# Nanobody mutations against an Actinophytocola ANTAR domain-containing protein

The surface covered by the nanobody was mostly helical, with adjoining loops. It offered a cluster of acidic side chains, a hydrophobic patch, and a region where arginines lay near a tyrosine. It belonged to an ANTAR domain-containing protein from Actinophytocola, and the sequence used may represent a single domain.

Target sequence: MIDHSELVMSVSQRADVDADTARAAISAVTGTFARHMLNEARERLATALPDTARYAATTLGEIESPDGEQVIEEVAEQLDTTPERARRLSQAVLGALDEAEPGLVDLPTGLRQALEPA

Starting nanobody: QVQLVESGGGSVQAGGSLRLSCAASGVTGKILNMGWFRQAPGKQREFVAAIRWSSGTTYYADSVKGRFTITRDNAKNTMYLQMDSLKPEDTAVYYCNAQIRSPSGRFDPYWGQGTQVTVSS

Backbone model:
Amino acid sequence: MIDHSELVMSVSQRADVDADTARAAISAVTGTFARHMLNEARERLATALPDTARYAATTLGEIESPDGEQVIEEVAEQLDTTPERARRLSQAVLGALDEAEPGLVDLPTGLRQALEPA
Amino acid sequence: QVQLVESGGGSVQAGGSLRLSCAASGVTGKILNMGWFRQAPGKQREFVAAIRWSSGTTYYADSVKGRFTITRDNAKNTMYLQMDSLKPEDTAVYYCNAQIRSPSGRFDPYWGQGTQVTVSS
């Protein structure tokens, strides 16, 4: 299980945003990731971040390879922001999770590539 | 209170068609997406189809591509699933799902009670 307060602080520092924005980004990004992960990876994520377990029955991940840009647009829509800012916030969340528990976030290759700088 | 109400289920012979509806009521926040999931007896719930509410982008499980069509009517907060060329394997309880912004600003999942679809050989 990951310490949520530490995760919020890490995301806030990485993205240079306040704690409320960091909390919203964590929720939107991890919820969106959980919908696009394979079942085993999603279950590992839910063990570390129990709030994501509420999305277990809504996963799309095994059916189609996610279009990484569509996933970023999903995050942007949830946060009422631009795709560019949603990408930055998604990168901050992913980076914070990768640091806290390496290997936890097992995303499809296309989605990870979409999070990389052009 | 957000409520999702499915309708349109029933019994049909293989090769037939059914049209499901899901109406969302009590919605005060933004709908992000809606979708259909199904569960046959003794099996895990599985994804069928989904639609992003603002863009209309659709997703389908491979098992239903070309046979099922998901659509939406934004004005009525209602989505539909047209099911053609039905097979006995499509027999299940079909559940409506939506992700809707709560008063706290967070998007939460909501589920309907389900509607039975039965396809006879």

All structures and effects on binding described here were predicted by computer, and none was measured at the bench. Residues are numbered sequentially along each chain, without an antibody numbering scheme. A script chose the mutations and applied them to the incumbent, the best design at the time.

## The acidic cluster and the contacts of CDR3

Trial 1 made R52K in CDR2, where the binder's Arg52 lay against target Glu73 and Glu74 and formed salt bridges with target Glu73 and Glu77. Predicted affinity for the target worsened, and the starting design remained the incumbent. The variant could not be placed reliably on the target. Since lysine kept the positive charge, the acidic cluster may have needed arginine's longer reach or its broad, hydrogen-bonding guanidinium group.

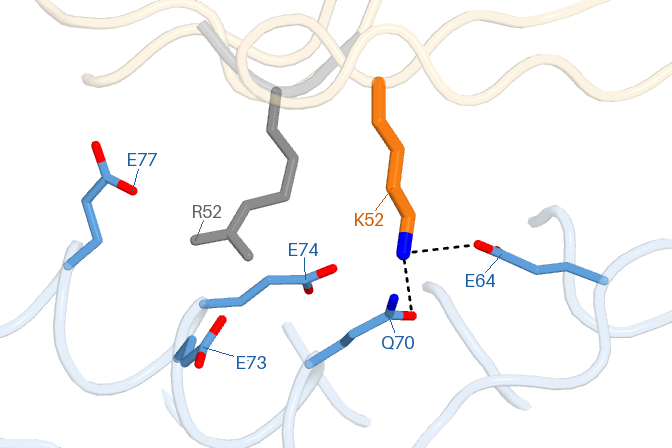
R52K is shown with the old side chain in gray, the new one in orange, and target Glu64, Gln70, Glu73, Glu74 and Glu77 in blue. Only one of the repeated predictions is pictured each time, with dashes for its possible hydrogen bonds; the discussion ignores those that don't recur across predictions.

Trial 2 made D108I in CDR3, at an aspartate that formed a salt bridge with target Arg54. The variant showed poorer predicted binding and was dropped. No dependable complex emerged, but isoleucine cannot pair with a charge, so loss of the salt bridge was a plausible cause.

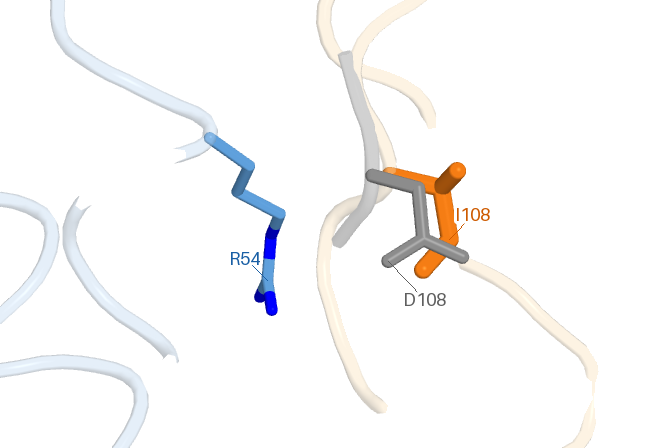
D108I is overlaid on the incumbent's pose beside target Arg54.

Trial 3 combined L32V+F107R. The binder's Leu32 in CDR1 and Phe107 in CDR3 both rested against target Gln78, and the backbone of Phe107 hydrogen-bonded to target Tyr55. Judged against the incumbent, the variant's modelled hold was looser, and neither mutation was kept. Its placement was uncertain. A shorter side chain at 32 or a charge in place of the ring at 107 could each have disturbed the packing.

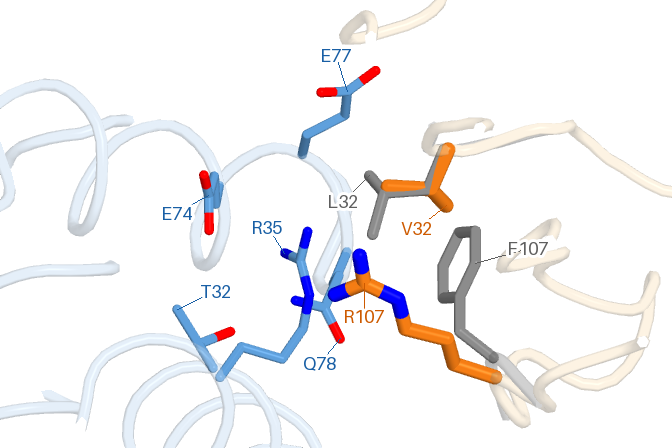
L32V+F107R is overlaid on the incumbent's pose among target Thr32, Arg35, Glu74, Glu77 and Gln78.

Trial 4 made Q99T in CDR3, where the glutamine only grazed target Arg35 and Tyr55. Versus the incumbent, Q99T was predicted to bind worse and was set aside. It gave no trustworthy binding geometry, and the faint original contacts did not explain the loss.

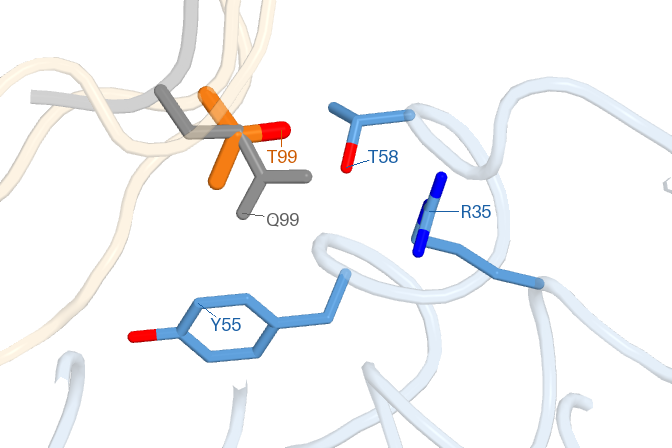
Q99T is shown near target Arg35, Tyr55 and Thr58.

Trial 5 made Y59D in CDR2, replacing a tyrosine that hydrogen-bonded to target Gln70. Computed affinity fell, so the tyrosine stayed. The new contacts could not be established. Aspartate was perhaps too short to reach the same partner, and it would have brought negative charge toward an already acidic surface.

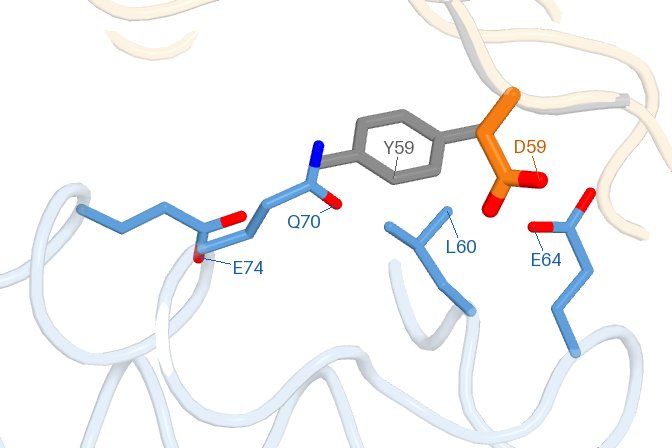
Y59D is superimposed on the incumbent's pose with target Leu60, Glu64, Gln70 and Glu74.

## Around target Glu77 and Gln78

Trial 6 made L32P, changing the CDR1 leucine that leaned on target Gln78. The variant showed poorer binding in the prediction and was discarded. It had no well-defined position on the target. Proline restricts the backbone and lacks leucine's reach, so either loop shape or packing may have suffered.

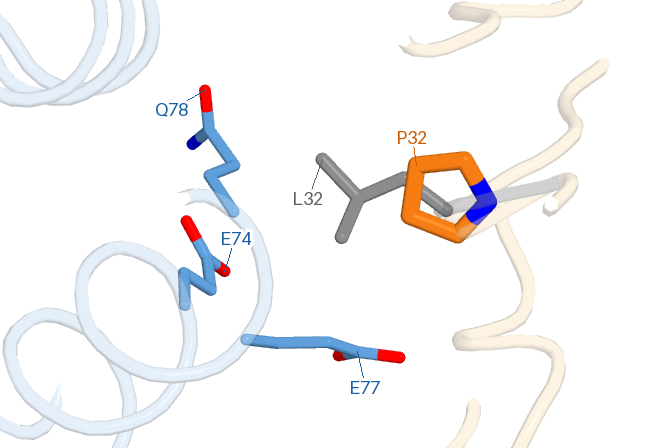
L32P is overlaid on the incumbent's pose beside target Glu74, Glu77 and Gln78.

Trial 7 made F107I, at the CDR3 residue that touched target Gln78 and bonded through its backbone to target Tyr55. Compared with the incumbent, its predicted grip was looser, and the phenylalanine stayed. The complex was too uncertain to interpret. Isoleucine is also hydrophobic, which suggested that the size or flatness of the ring mattered.

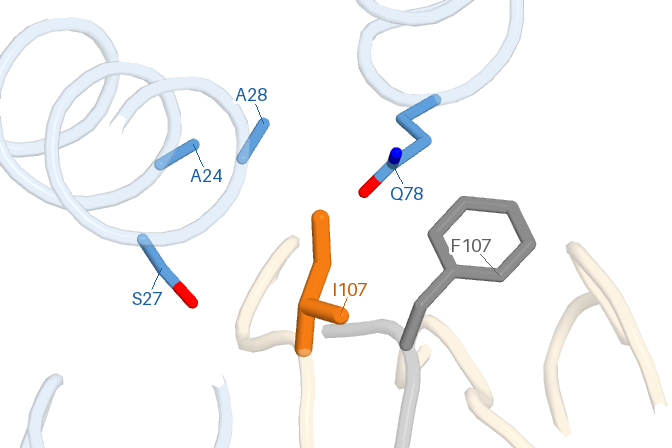
F107I is shown with target Ala24, Ser27, Ala28 and Gln78.

Trial 8 combined S54Y+F107M. The binder's Ser54 in CDR2 hydrogen-bonded to target Glu77, while its Phe107 contacted target Tyr55 and Gln78. Versus the incumbent, the pair was expected to bind worse and was not carried forward. No reliable arrangement was found. Tyrosine might have crowded the serine's site, or methionine might have substituted poorly for a ring, and the trial could not separate these effects.

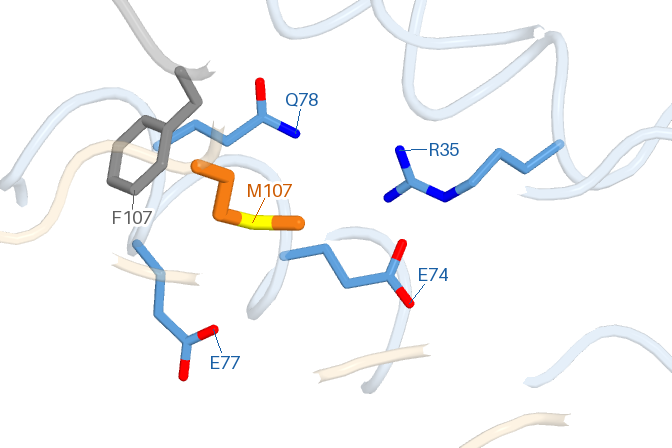
The F107M mutation is shown near target Arg35, Glu74, Glu77 and Gln78.

Trial 9 made F107L, again replacing the binder's ring beside target Gln78 and Tyr55. Predicted affinity declined, and the incumbent stood. This variant also lacked a credible placement. Leucine does not share isoleucine's branching next to the backbone, so the missing aromatic ring became the simpler explanation for both results.

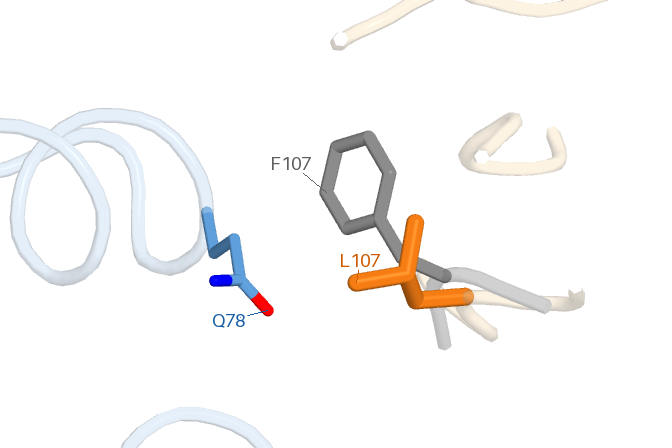
F107L is laid over the incumbent's pose next to target Gln78.

Trial 10 combined L32V+R52Q. The binder's Leu32 touched target Gln78, and its Arg52 engaged target Glu73, Glu74 and Glu77. The variant showed poorer computed binding and was dropped, with its contacts unresolved. Neutral glutamine could not have preserved the salt bridges, although L32V, never tested alone, may have contributed.

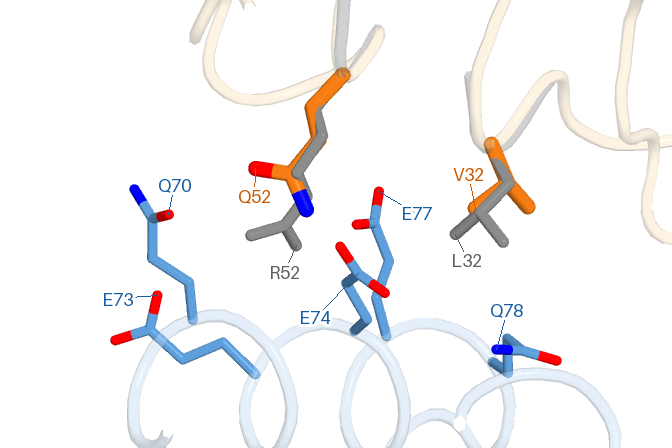
L32V+R52Q is overlaid on the incumbent's pose with target Gln70, Glu73, Glu74, Glu77 and Gln78.

## Beside target Gln70 and Arg54

Trial 11 combined Y59F+R106K. The binder's Tyr59 hydrogen-bonded to target Gln70. Its Arg106, in CDR3, formed a salt bridge with target Asp51 while lying against the like-charged target Arg54. Judged against the incumbent, the modelled hold was looser, and both mutations were discarded. No clear binding mode emerged. Removal of the tyrosine hydroxyl and the shorter reach of lysine were both possible causes.

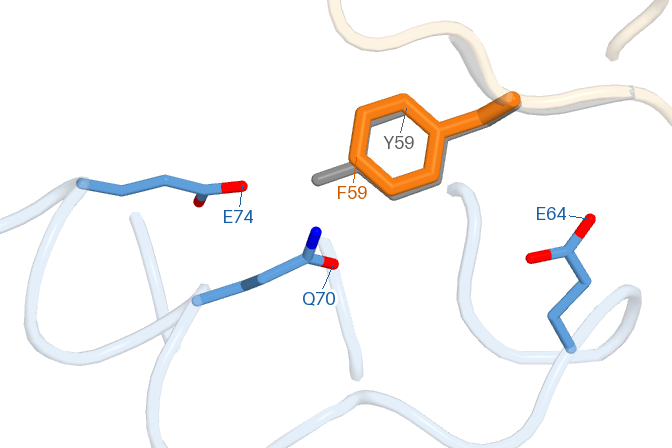
The Y59F mutation is superimposed on the incumbent's pose near target Glu64, Gln70 and Glu74.

Trial 12 made R106N alone, at the binder arginine beside target Asp51 and Arg54. Versus the incumbent, it was predicted to bind worse, so the starting design remained in place. The variant's position was doubtful. Asparagine would have removed the repulsion from target Arg54, but in this design the lost salt bridge and packing may have cost more.

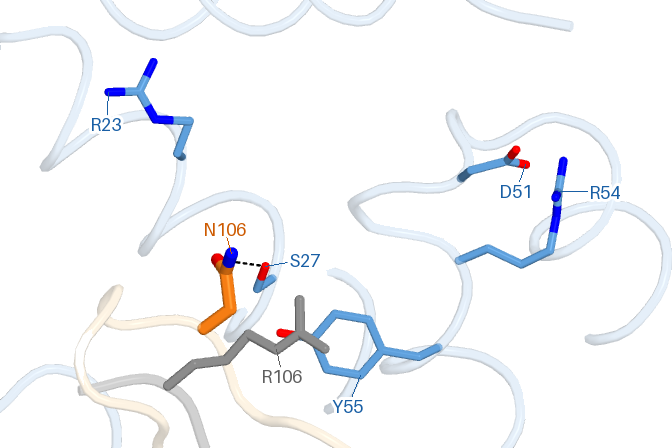
R106N is shown among target Arg23, Ser27, Asp51, Arg54 and Tyr55.

## Facing target Arg35 and Arg54

Trial 13 combined N33Q+T57K. The binder's Asn33 in CDR1 only brushed target Arg35, and its Thr57 in CDR2 had similarly slight contact with target Gln70. Predicted affinity was roughly maintained, and the incumbent was retained.

The new Gln33 hydrogen-bonded to target Arg35, while the new Lys57 still hardly reached target Gln70. Elsewhere, binder Arg101 settled against target Gln78 and binder Phe107 against target Tyr55. These additions brought no clear benefit, perhaps because a polar contact must first repay the cost of displacing water.

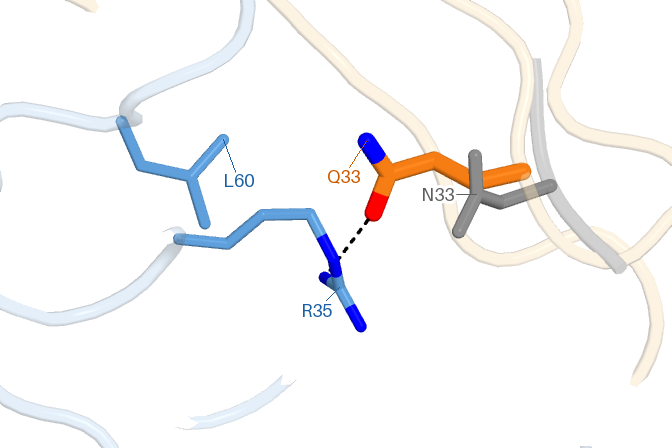
The N33Q mutation is shown beside target Arg35 and Leu60.

Trial 14 made N33Y, at the same CDR1 asparagine on the edge of target Arg35. The variant showed better predicted binding and became the incumbent. The binder's Tyr33 nestled against target Arg35, Leu60 and Glu74, and hydrogen-bonded to that glutamate. The ring probably filled space that asparagine and glutamine had left open, offering a broad face to the surrounding side chains and a polar tip to the acidic cluster.

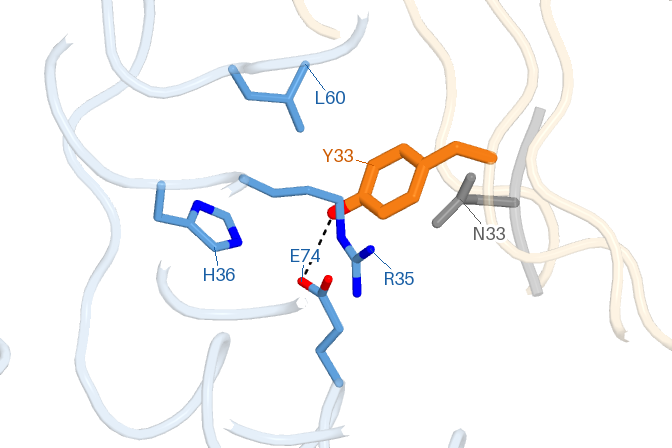
N33Y is shown among target Arg35, His36, Leu60 and Glu74.

Trial 15 added D108W to the N33Y design, replacing the CDR3 aspartate paired with target Arg54. Judged against the incumbent, the predicted hold was far looser, and the aspartate was kept. The variant could not be positioned with any certainty. Two hydrophobic residues of very different shape had now fared worse here, pointing to the lost charge pair as a shared cause.

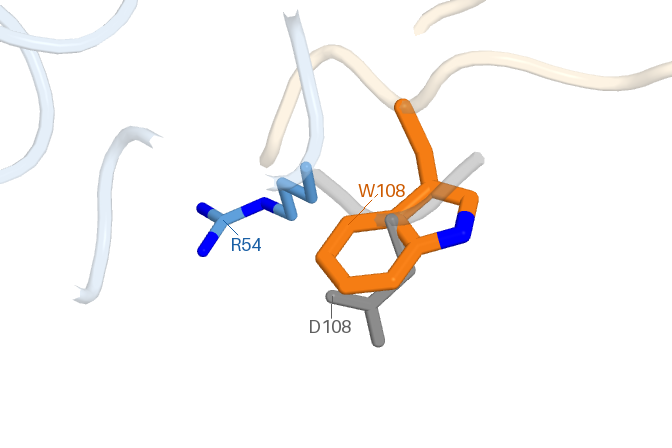
D108W is shown next to target Arg54.

Trial 16 combined L32A+Y33A in CDR1. In the incumbent, Leu32 lay against target Glu77 and Gln78, and Tyr33 contacted target Arg35, Leu60 and Glu74. Versus that design, the variant was computed to bind far worse and was dropped. No dependable complex was obtained. The alanines presumably removed much of the loop's packing surface, though the loss could not be divided between them.

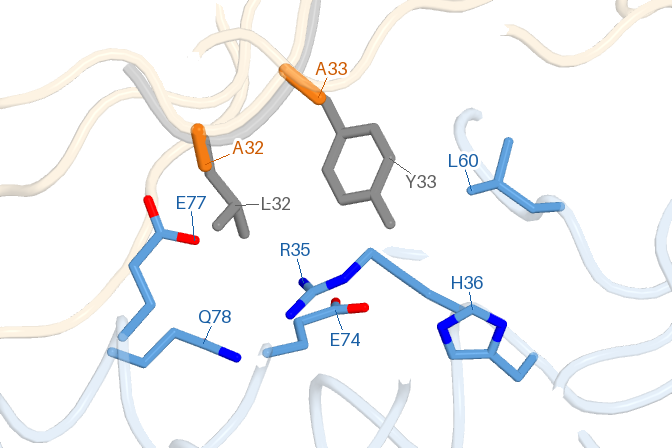
L32A+Y33A is overlaid on the incumbent's pose with target Arg35, His36, Leu60, Glu74, Glu77 and Gln78.

## CDR3 along the target helices

Trial 17 made R101S in CDR3. The arginine formed a salt bridge with target Asp80 and hydrogen-bonded to the backbone of target Gln78. Predicted affinity improved, and N33Y+R101S became the incumbent.

The serine made no consistent contact with the target, but the contacts around it changed. The backbone of binder Gly105 gained a hydrogen bond to target Gln78, and binder Phe107 came to rest against target Gly31 and Arg35. Meanwhile, binder Lys30 lost its packing against target Glu77, and binder Arg52 lost its packing against target Glu74 and its hydrogen bond to the backbone of target Glu73. The benefit therefore seemed indirect: a smaller residue may have let CDR3 seat its aromatic ring more fully.

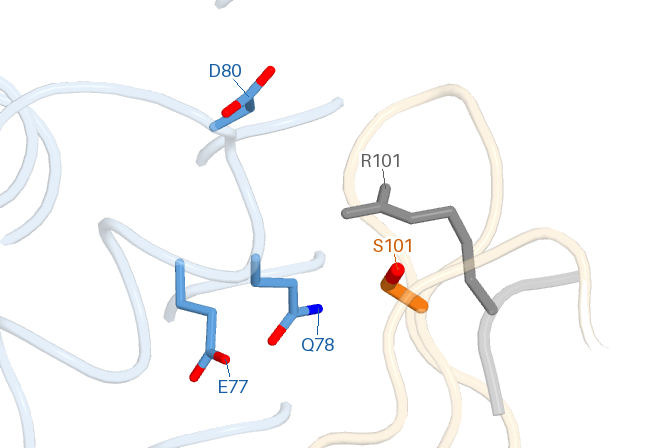
R101S is shown near target Glu77, Gln78 and Asp80.

Trial 18 combined R106G+F107Y. In the incumbent, Arg106 sat near the positive charge of target Arg54 and no longer paired with target Asp51. The binder's Phe107 lay against target Gly31, Arg35, Tyr55 and Gln78, with its backbone hydrogen-bonded to target Arg54 and Tyr55. The variant showed better predicted binding, and both mutations were kept.

The new Gly106 lightly touched target Ala24, Ser27, Ala28 and Gln78. The new Tyr107 added a hydrogen bond to the backbone of target Gly31 and retained the phenylalanine's contacts, apart from that with target Gln78. Binder Arg52 regained a salt bridge with target Glu73, while binder Gly105 lost its bond to target Gln78. Glycine may have relieved a repulsion that, unlike in trial 12, no salt bridge offset, and tyrosine may have anchored the ring. Neither mutation was tested alone, so the gain belonged to the pair.

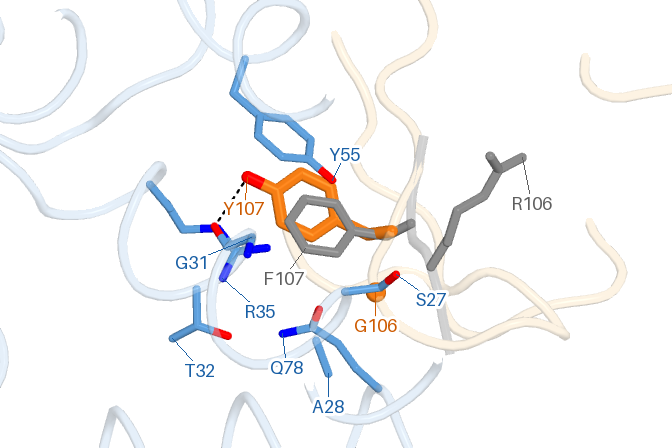
R106G+F107Y is shown with target Ser27, Ala28, Gly31, Thr32, Arg35, Tyr55 and Gln78.

## The whole interface

The best design overall carried N33Y+R101S+R106G+F107Y. It was predicted to bind far better than the starting nanobody, and its interface was modelled with confidence.

Final nanobody: QVQLVESGGGSVQAGGSLRLSCAASGVTGKILYMGWFRQAPGKQREFVAAIRWSSGTTYYADSVKGRFTITRDNAKNTMYLQMDSLKPEDTAVYYCNAQISSPSGGYDPYWGQGTQVTVSS

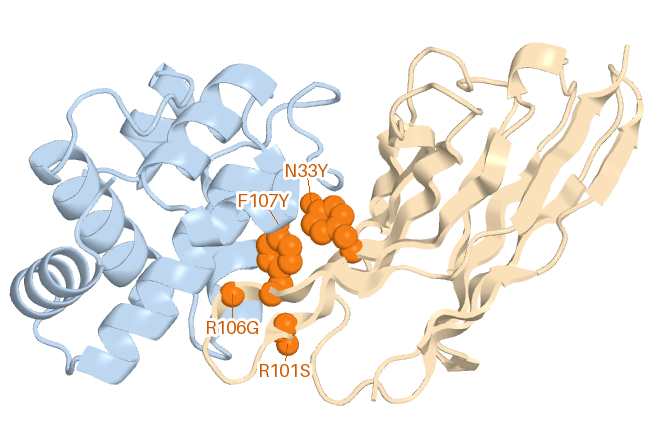
The final complex is shown with the target in pale blue, the binder in pale orange, and the side chains that differ from the start as orange spheres.

The predictions favored aromatic side chains at binder positions 33 and 107, both lying against target Arg35. The evidence was cleanest for Tyr33, which helped as a single mutation and, in the final complex, also touched target Leu60 and hydrogen-bonded to target Gln70 and Glu74. At binder position 107, phenylalanine or tyrosine served, whereas isoleucine and leucine did not.

Around those rings, the predictions favored complementary charges: binder Arg52 for target Glu73 and Glu77, and binder Asp108 for target Arg54. They also favored keeping the binder's Leu32, Tyr59 and Gln99, the last of which ended up hydrogen-bonded to target Arg35 and the backbone of target Thr58. The binder's framework residues Phe37, Phe47 and Trp111 covered target Ala57, Thr58, Leu60 and Ile63, and its Lys30 paired with target Asp80, but these positions were never varied.

Small residues suited binder position 101 and, alongside Tyr107, position 106. The changes to avoid, according to the predictions, were hydrophobic replacements for the binder's Asp108, proline at 32, threonine at 99, aspartate at 59, loss of the ring at 107, and even the conservative exchange of Arg52 for lysine.